Redesigning a minibinder against RsfS

The target is the ribosomal silencing factor RsfS from Bacteria division WOR-3.

Target sequence: MLDNNLVTNSEILAKKLAALIEEKKGGDVLVFDLRGLSPIADFFVIATALSDVHVKTIANHISERESPQHIEGLTAATWVLLDFIDVVVHIFSRDAREFYGLERLWGDAPRVEYG

Starting binder sequence: MSEEERKEEEYGFKVTMLVAFVRGMGRKGGVNLEEVKEILKEAFEYAKKFRSNLEAMKRQLKLAIEQAKNEEVREIRKRMLEEVERELQ

Here is the predicted structure of the unmutated complex.
Amino acid sequence: MLDNNLVTNSEILAKKLAALIEEKKGGDVLVFDLRGLSPIADFFVIATALSDVHVKTIANHISERESPQHIEGLTAATWVLLDFIDVVVHIFSRDAREFYGLERLWGDAPRVEYG
Amino acid sequence: MSEEERKEEEYGFKVTMLVAFVRGMGRKGGVNLEEVKEILKEAFEYAKKFRSNLEAMKRQLKLAIEQAKNEEVREIRKRMLEEVERELQ
Repeated sequence: MLDNNLVTNSEILAKKLAALIEEKKGGDVLVFDLRGLSPIADFFVIATALSDVHVKTIANHISERESPQHIEGLTAATWVLLDFIDVVVHIFSRDAREFYGLERLWGDAPRVEYG
Repeated sequence: MSEEERKEEEYGFKVTMLVAFVRGMGRKGGVNLEEVKEILKEAFEYAKKFRSNLEAMKRQLKLAIEQAKNEEVREIRKRMLEEVERELQ
């Protein structure tokens, strides 16, 4: 196995979180590898939901299975951030995803293949 | 949602991301302590605009203090927490 550092567990977590999002029909799920690019996290997981209710459904599904340290944005639920320290999950409505452009901001980051 | 509510949400995300950035810096040896201080001050300026964001920054700092592995970084985080708490009073 070529993967032999502390971030191996964070990659497993990122892939698990992506799969959990897909279980609840989250769309356009991407996993970005930020290692070496930013200390914010090892990975970002970014997804799109159809409505504020759908965002909350995905966030709750995740939270029941993996405990985030912090959640931001649940009231309006147009952009919800779940902070797992080494992995940060971003769930957006379609309009919010285009408006905030995190995907473009991290466009140079390697994409992680999963699933 | 009003323009004020949009700024409150935007600033909350900025605070969260800046604190997360500092947290990640503290995981490596040789961290630049002045940069840590500067980033936390920036987060505080965004947090001061809305009490909700000050409350969130307080919670995030308490957790970050518990997780700090570098004593100098932990002390910087504690000093920032004191400033946040004073602003909330």

Every structure and binding outcome here is a computed prediction, not a measurement.

The first mutant makes the changes F21M and M25I in helix 1 of the starting binder, our initial reference. F21 rests against target P39 and I40, and M25 against P39. Predicted association is disfavored, and the reference stays. No reliable pose emerges, but this target loop may be sensitive to side-chain shape.

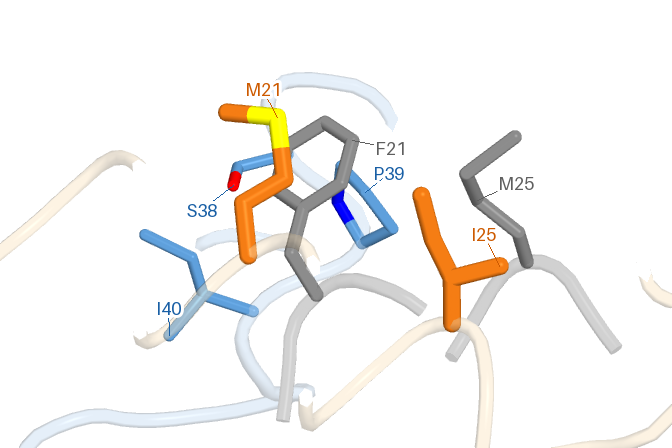
F21M and M25I near target S38, P39 and I40, with old side chains gray, new ones orange and target residues blue. In every panel, a dashed line is a polar contact in that particular model; the text goes by what most predictions agree on, which may be fewer bonds.

T16I replaces a threonine lying against target H70 and L81. It makes the modelled interaction weaker and is set aside. The binder cannot be placed with confidence, so the cause is unclear.

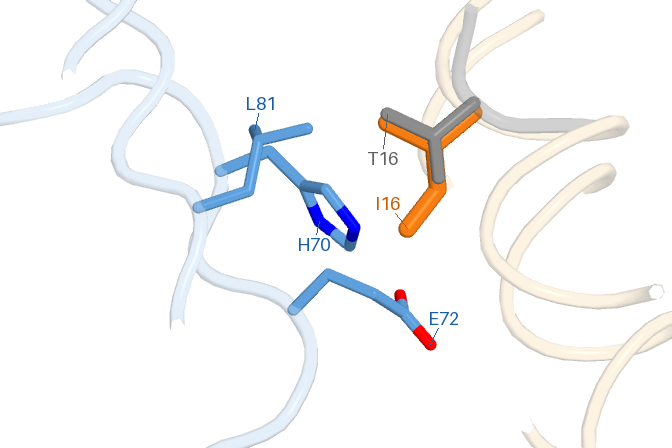
T16I laid onto the reference pose, near target H70, E72 and L81.

E9R and Q60R come together. Binder E9 grazes target G73, A76, T78 and W79, while Q60, in helix 3, meets target H70. Predicted binding is inferior to the reference. Without a dependable pose, neither arginine can be singled out, and both are dropped.

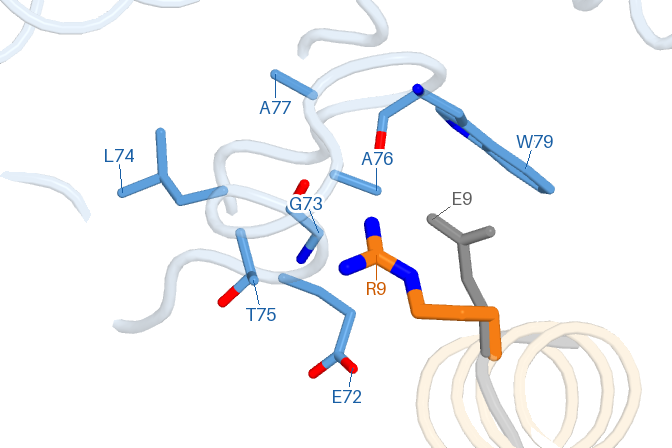
E9R laid onto the reference pose, near target G73, A76 and W79.

R27S and Q67D replace an arginine salt-bridged to target D42 and D86 and a glutamine hydrogen-bonded to target Q69. Introducing them lowers predicted affinity, so neither is kept. The pose is uncertain, but a more negative binder plausibly suits these acidic loops less well.

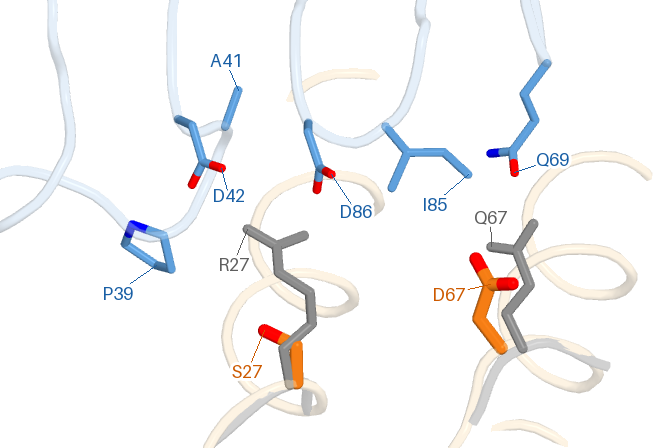
R27S and Q67D laid onto the reference pose, near target D42, Q69 and D86.

A20L is paired with R23L. Binder A20 brushes target P39 and I40, while R23 forms a salt bridge with target D83 and leans on I85. Expected affinity decreases, and the reference stands. There is no trustworthy pose, though leucine cannot replace that salt bridge, a likely cost.

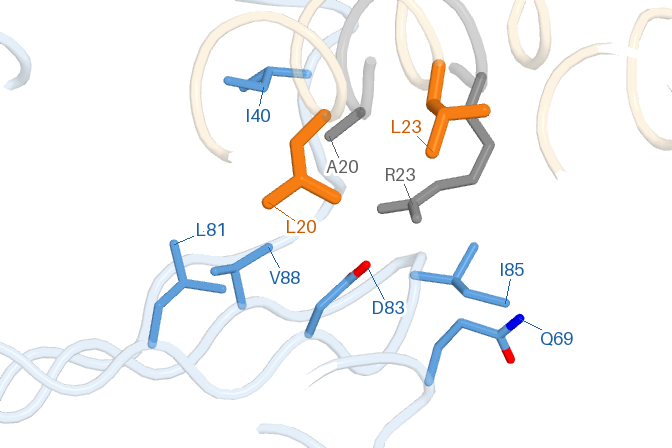
A20L and R23L near target I40, D83 and I85.

The next mutant combines T16I, at the contact with target H70 and L81, and A20L, beside target P39 and I40. Its predicted association is strongly favored, and it becomes the reference. The binder shifts, setting I16 against target W79 and L20 against I40. Binder F13 trades target E72, G73 and L81 for Y100, binder E9 gains a backbone hydrogen bond with that tyrosine, and binder E10 meets target F99. Since T16I alone is unfavorable, the two larger hydrophobic side chains may cooperate in this new seating.

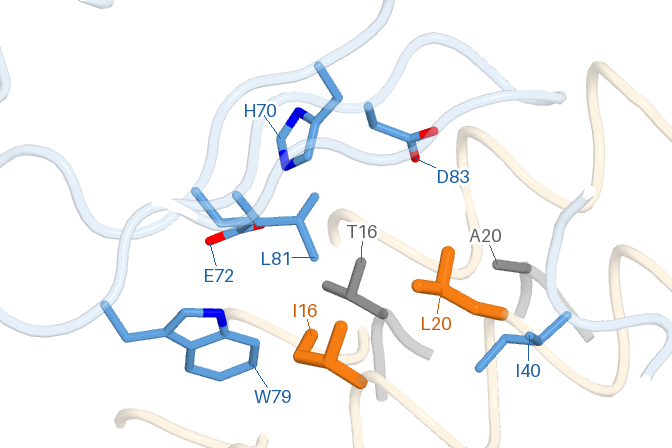
T16I and A20L near target I40, H70, W79 and L81.

A56E changes a helix 3 alanine that just reaches target E72. It makes the computed interaction much weaker and is discarded. E56 touches and hydrogen-bonds to target H70 but sits near the negative E72, which loses its salt bridge to binder R59. Binder Q67 also leaves target I85. Charge repulsion probably outweighs the new bond.

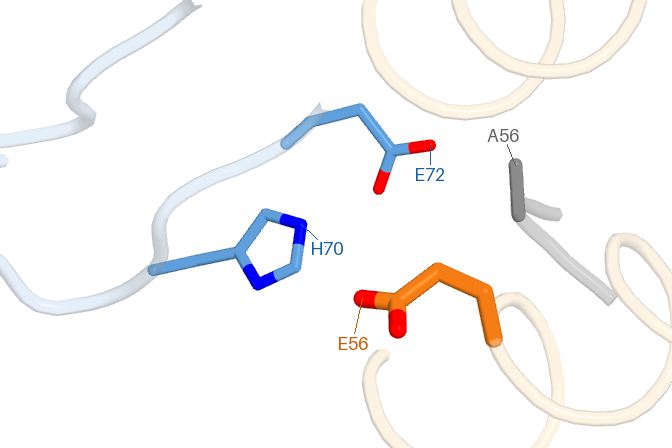
A56E near target H70 and E72.

G12R and Q67G alter a glycine skimming target W79 and a glutamine now resting on target I85. Predicted binding is indistinguishable from the reference, which stays. R12 lies on W79 and pairs with target E72, and binder F13 gains target F92. However, G67 has no stable contact, and binder K28 loses its salt bridge to target D42. Gains and losses may cancel.

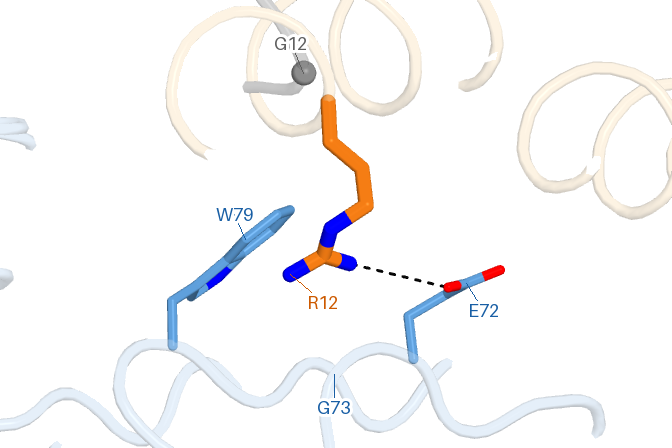
G12R near target E72, G73 and W79.

F21E replaces a ring sitting on target P39. Introducing it raises predicted affinity, and it is carried forward. E21 only grazes target P39 and I40, while binder F13 gains target F92. The benefit may therefore be indirect, arising from closer aromatic packing elsewhere along helix 1.

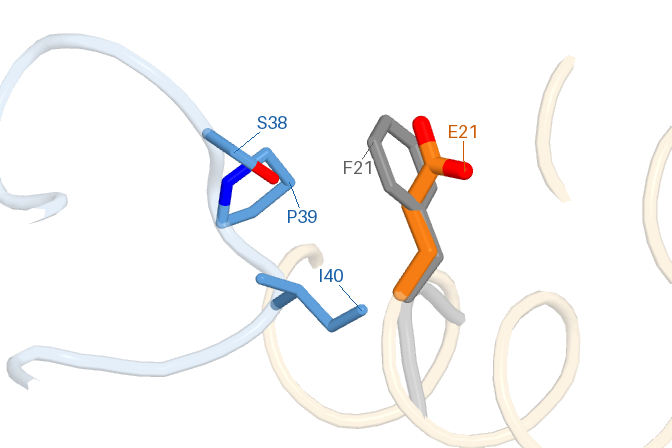
F21E near target S38, P39 and I40.

A56E is tried on this new reference, where A56 still lightly touches target E72. Modelled affinity decreases sharply, so alanine stays. E56 presses against E72, and binder F13 and R59 lose their packing with target F92 and H70, respectively. New hydrogen bonds from binder Q60 and Q67 to target H70 and Q69 apparently cannot offset the crowding of like charges.

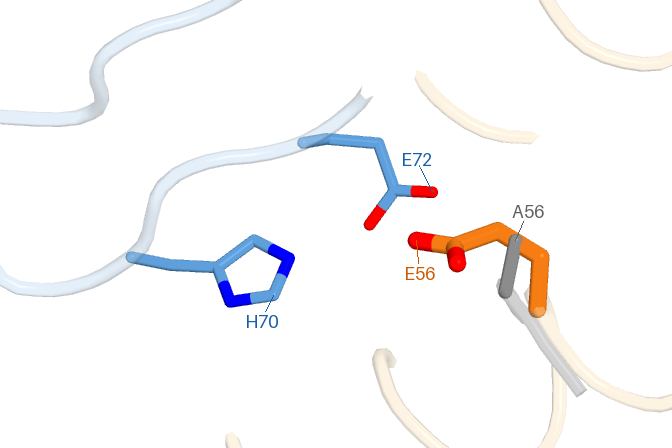
A56E beside target H70 and E72.

R77M changes a helix 4 residue with no lasting target contact. Predicted association is favored, and this mutant becomes the reference. M77 makes no steady contact either. Binder R27 gains packing with target I85 but loses its salt bridge to D42, and binder K28 settles on target P39. These distant changes do not clearly explain the gain.

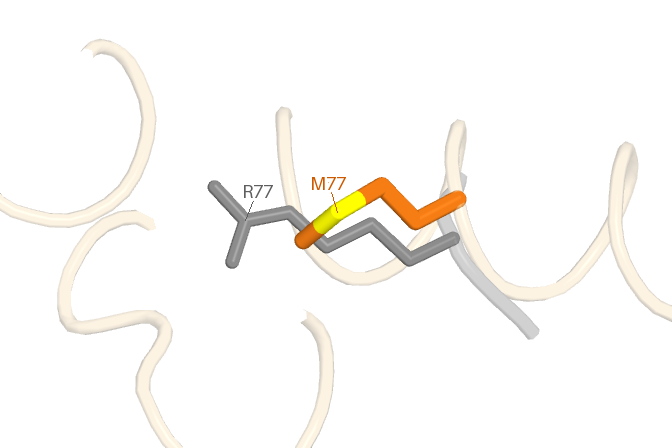
R77M, with no target residue close enough to draw.

L20M replaces the leucine on target I40. It makes the predicted interaction neither stronger nor weaker, so leucine is retained. M20 reaches target I40, L81 and V88, while binder K28 loses target P39. This hydrophobic patch seems to accept either side chain, with no net reward for the longer reach.

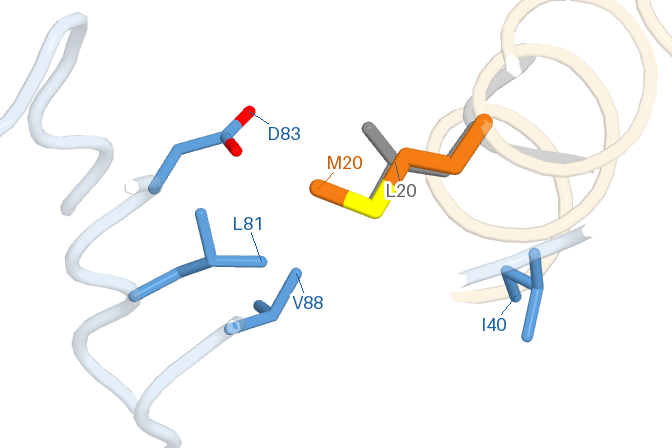
L20M near target I40, L81 and V88.

G24L comes with Q60S. Binder G24 lies at the edge of target P39, and Q60 brushes target H70, E72 and D83. Computed binding is far inferior, and both changes are dropped. No reliable pose is available. Leucine might crowd the target loop, but its effect cannot be separated from that of serine.

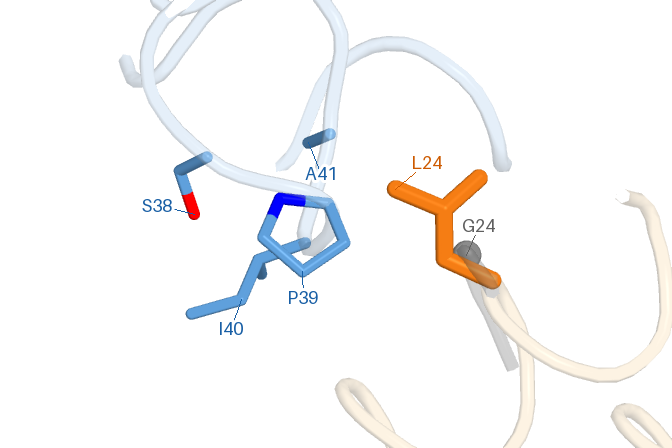
G24L near target S38, P39, I40 and A41.

E21D shortens the glutamate that skims target P39 and I40. Introducing it keeps expected affinity about level, and the reference is unchanged. D21 lightly touches target S38, P39 and I40, while binder I16 loses a contact with target E72. The length of so peripheral an acid appears to matter little.

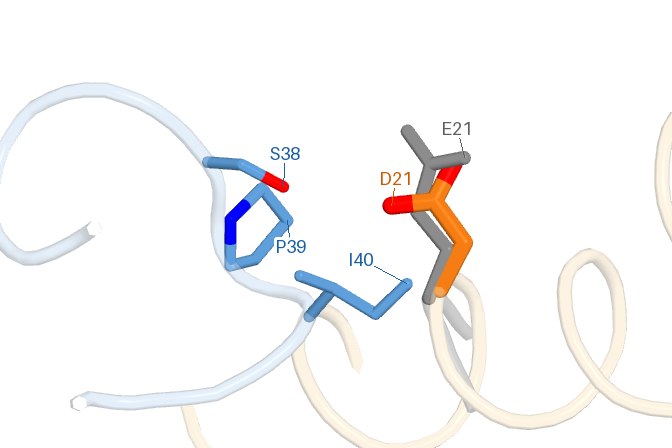
E21D near target S38, P39 and I40.

I16T and E21F restore two starting residues. Binder I16 lies against target E72 and W79, and E21 grazes target P39 and I40. Predicted affinity holds, and the reference stays. T16 keeps W79, and F21 regains P39. Binder E9 now lies on target W79, hydrogen-bonds to its backbone, and swaps its backbone bond with target Y100 for another hydrogen bond there. These contacts may compensate, and neither I16 nor E21 looks indispensable in this setting.

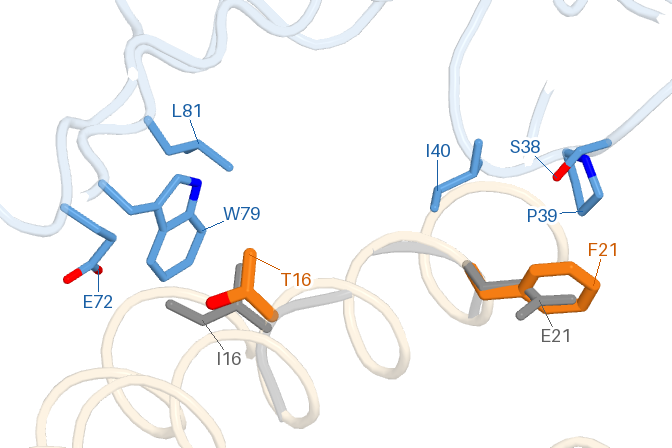
I16T and E21F near target P39, I40, E72 and W79.

L20Q is combined with R23A. Binder L20 rests on target I40, while R23 pairs with target D83, lies against I85 and hydrogen-bonds to its backbone. Predicted association is strongly disfavored, and neither change is kept. The pose is unresolved. Losing hydrophobic packing, the arginine's polar bonds, or both could be responsible.

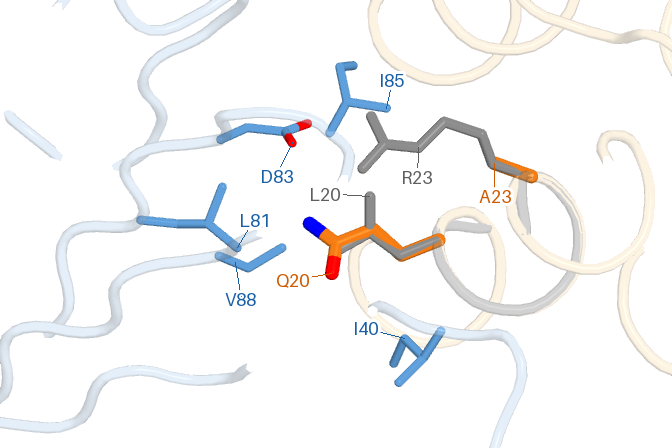
L20Q and R23A laid onto the reference pose, near target I40, D83 and I85.

E21F and R59L replace the glutamate beside target P39 and I40 and an arginine that touches target H70 and salt-bridges to E72. The modelled interaction is about as strong as that of the reference, which remains. F21 meets P39, and L59 preserves the H70 contact. The salt bridge thus seems dispensable here, suggesting that A56E suffers more from repulsion than from breaking it.

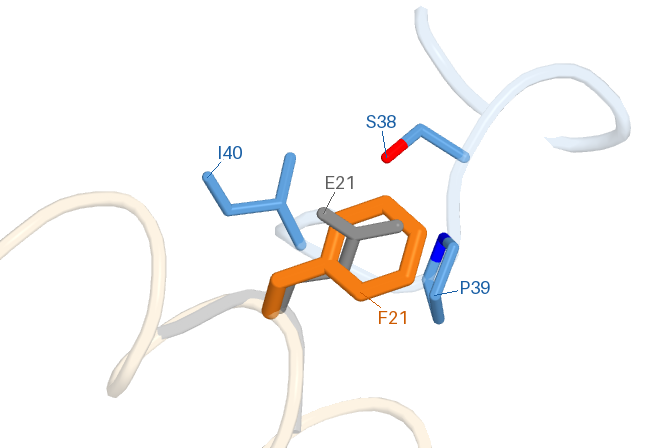
E21F near target S38, P39 and I40.

The best design carries T16I, A20L, F21E and R77M. It has a confidently modelled interface and is predicted to bind far better than the starting binder.

Final binder sequence: MSEEERKEEEYGFKVIMLVLEVRGMGRKGGVNLEEVKEILKEAFEYAKKFRSNLEAMKRQLKLAIEQAKNEEVREIMKRMLEEVERELQ

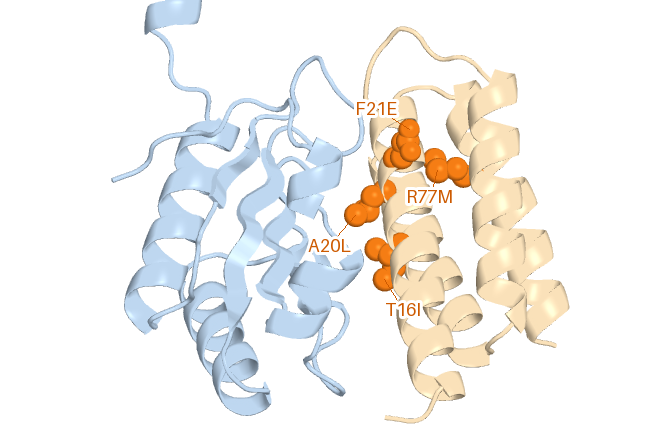
The final complex, with the target pale blue, the binder pale orange and side chains that differ from the start as orange spheres.

The predictions favor a hydrophobic face on binder helix 1. F13 sits among target W79, F92, Y100 and L102, and M17 against target I40, F44 and H90, although neither is varied. Binder position 20 suits leucine or methionine against target I40. Isoleucine at binder position 16, beside target W79, is favored when introduced with L20 but not alone.

Around this face, the predictions favor positive binder residues opposite target acids: R23 with D83, R27 with D86, and K28 with D42. Every mutant lacking R23 or R27 fares worse, though each carries a second change. On helix 3, R59 covers target H70, where leucine also appears tolerated, and L63 and Q67 meet target I85. Binder position 21 accepts either acid, and M77 is favored for unclear reasons.

The clearest thing to avoid is glutamate at binder position 56, next to target E72. Paired changes also suggest, less firmly, avoiding a polar residue at binder position 20, bulk at 24, and loss of the arginines facing the target's aspartates.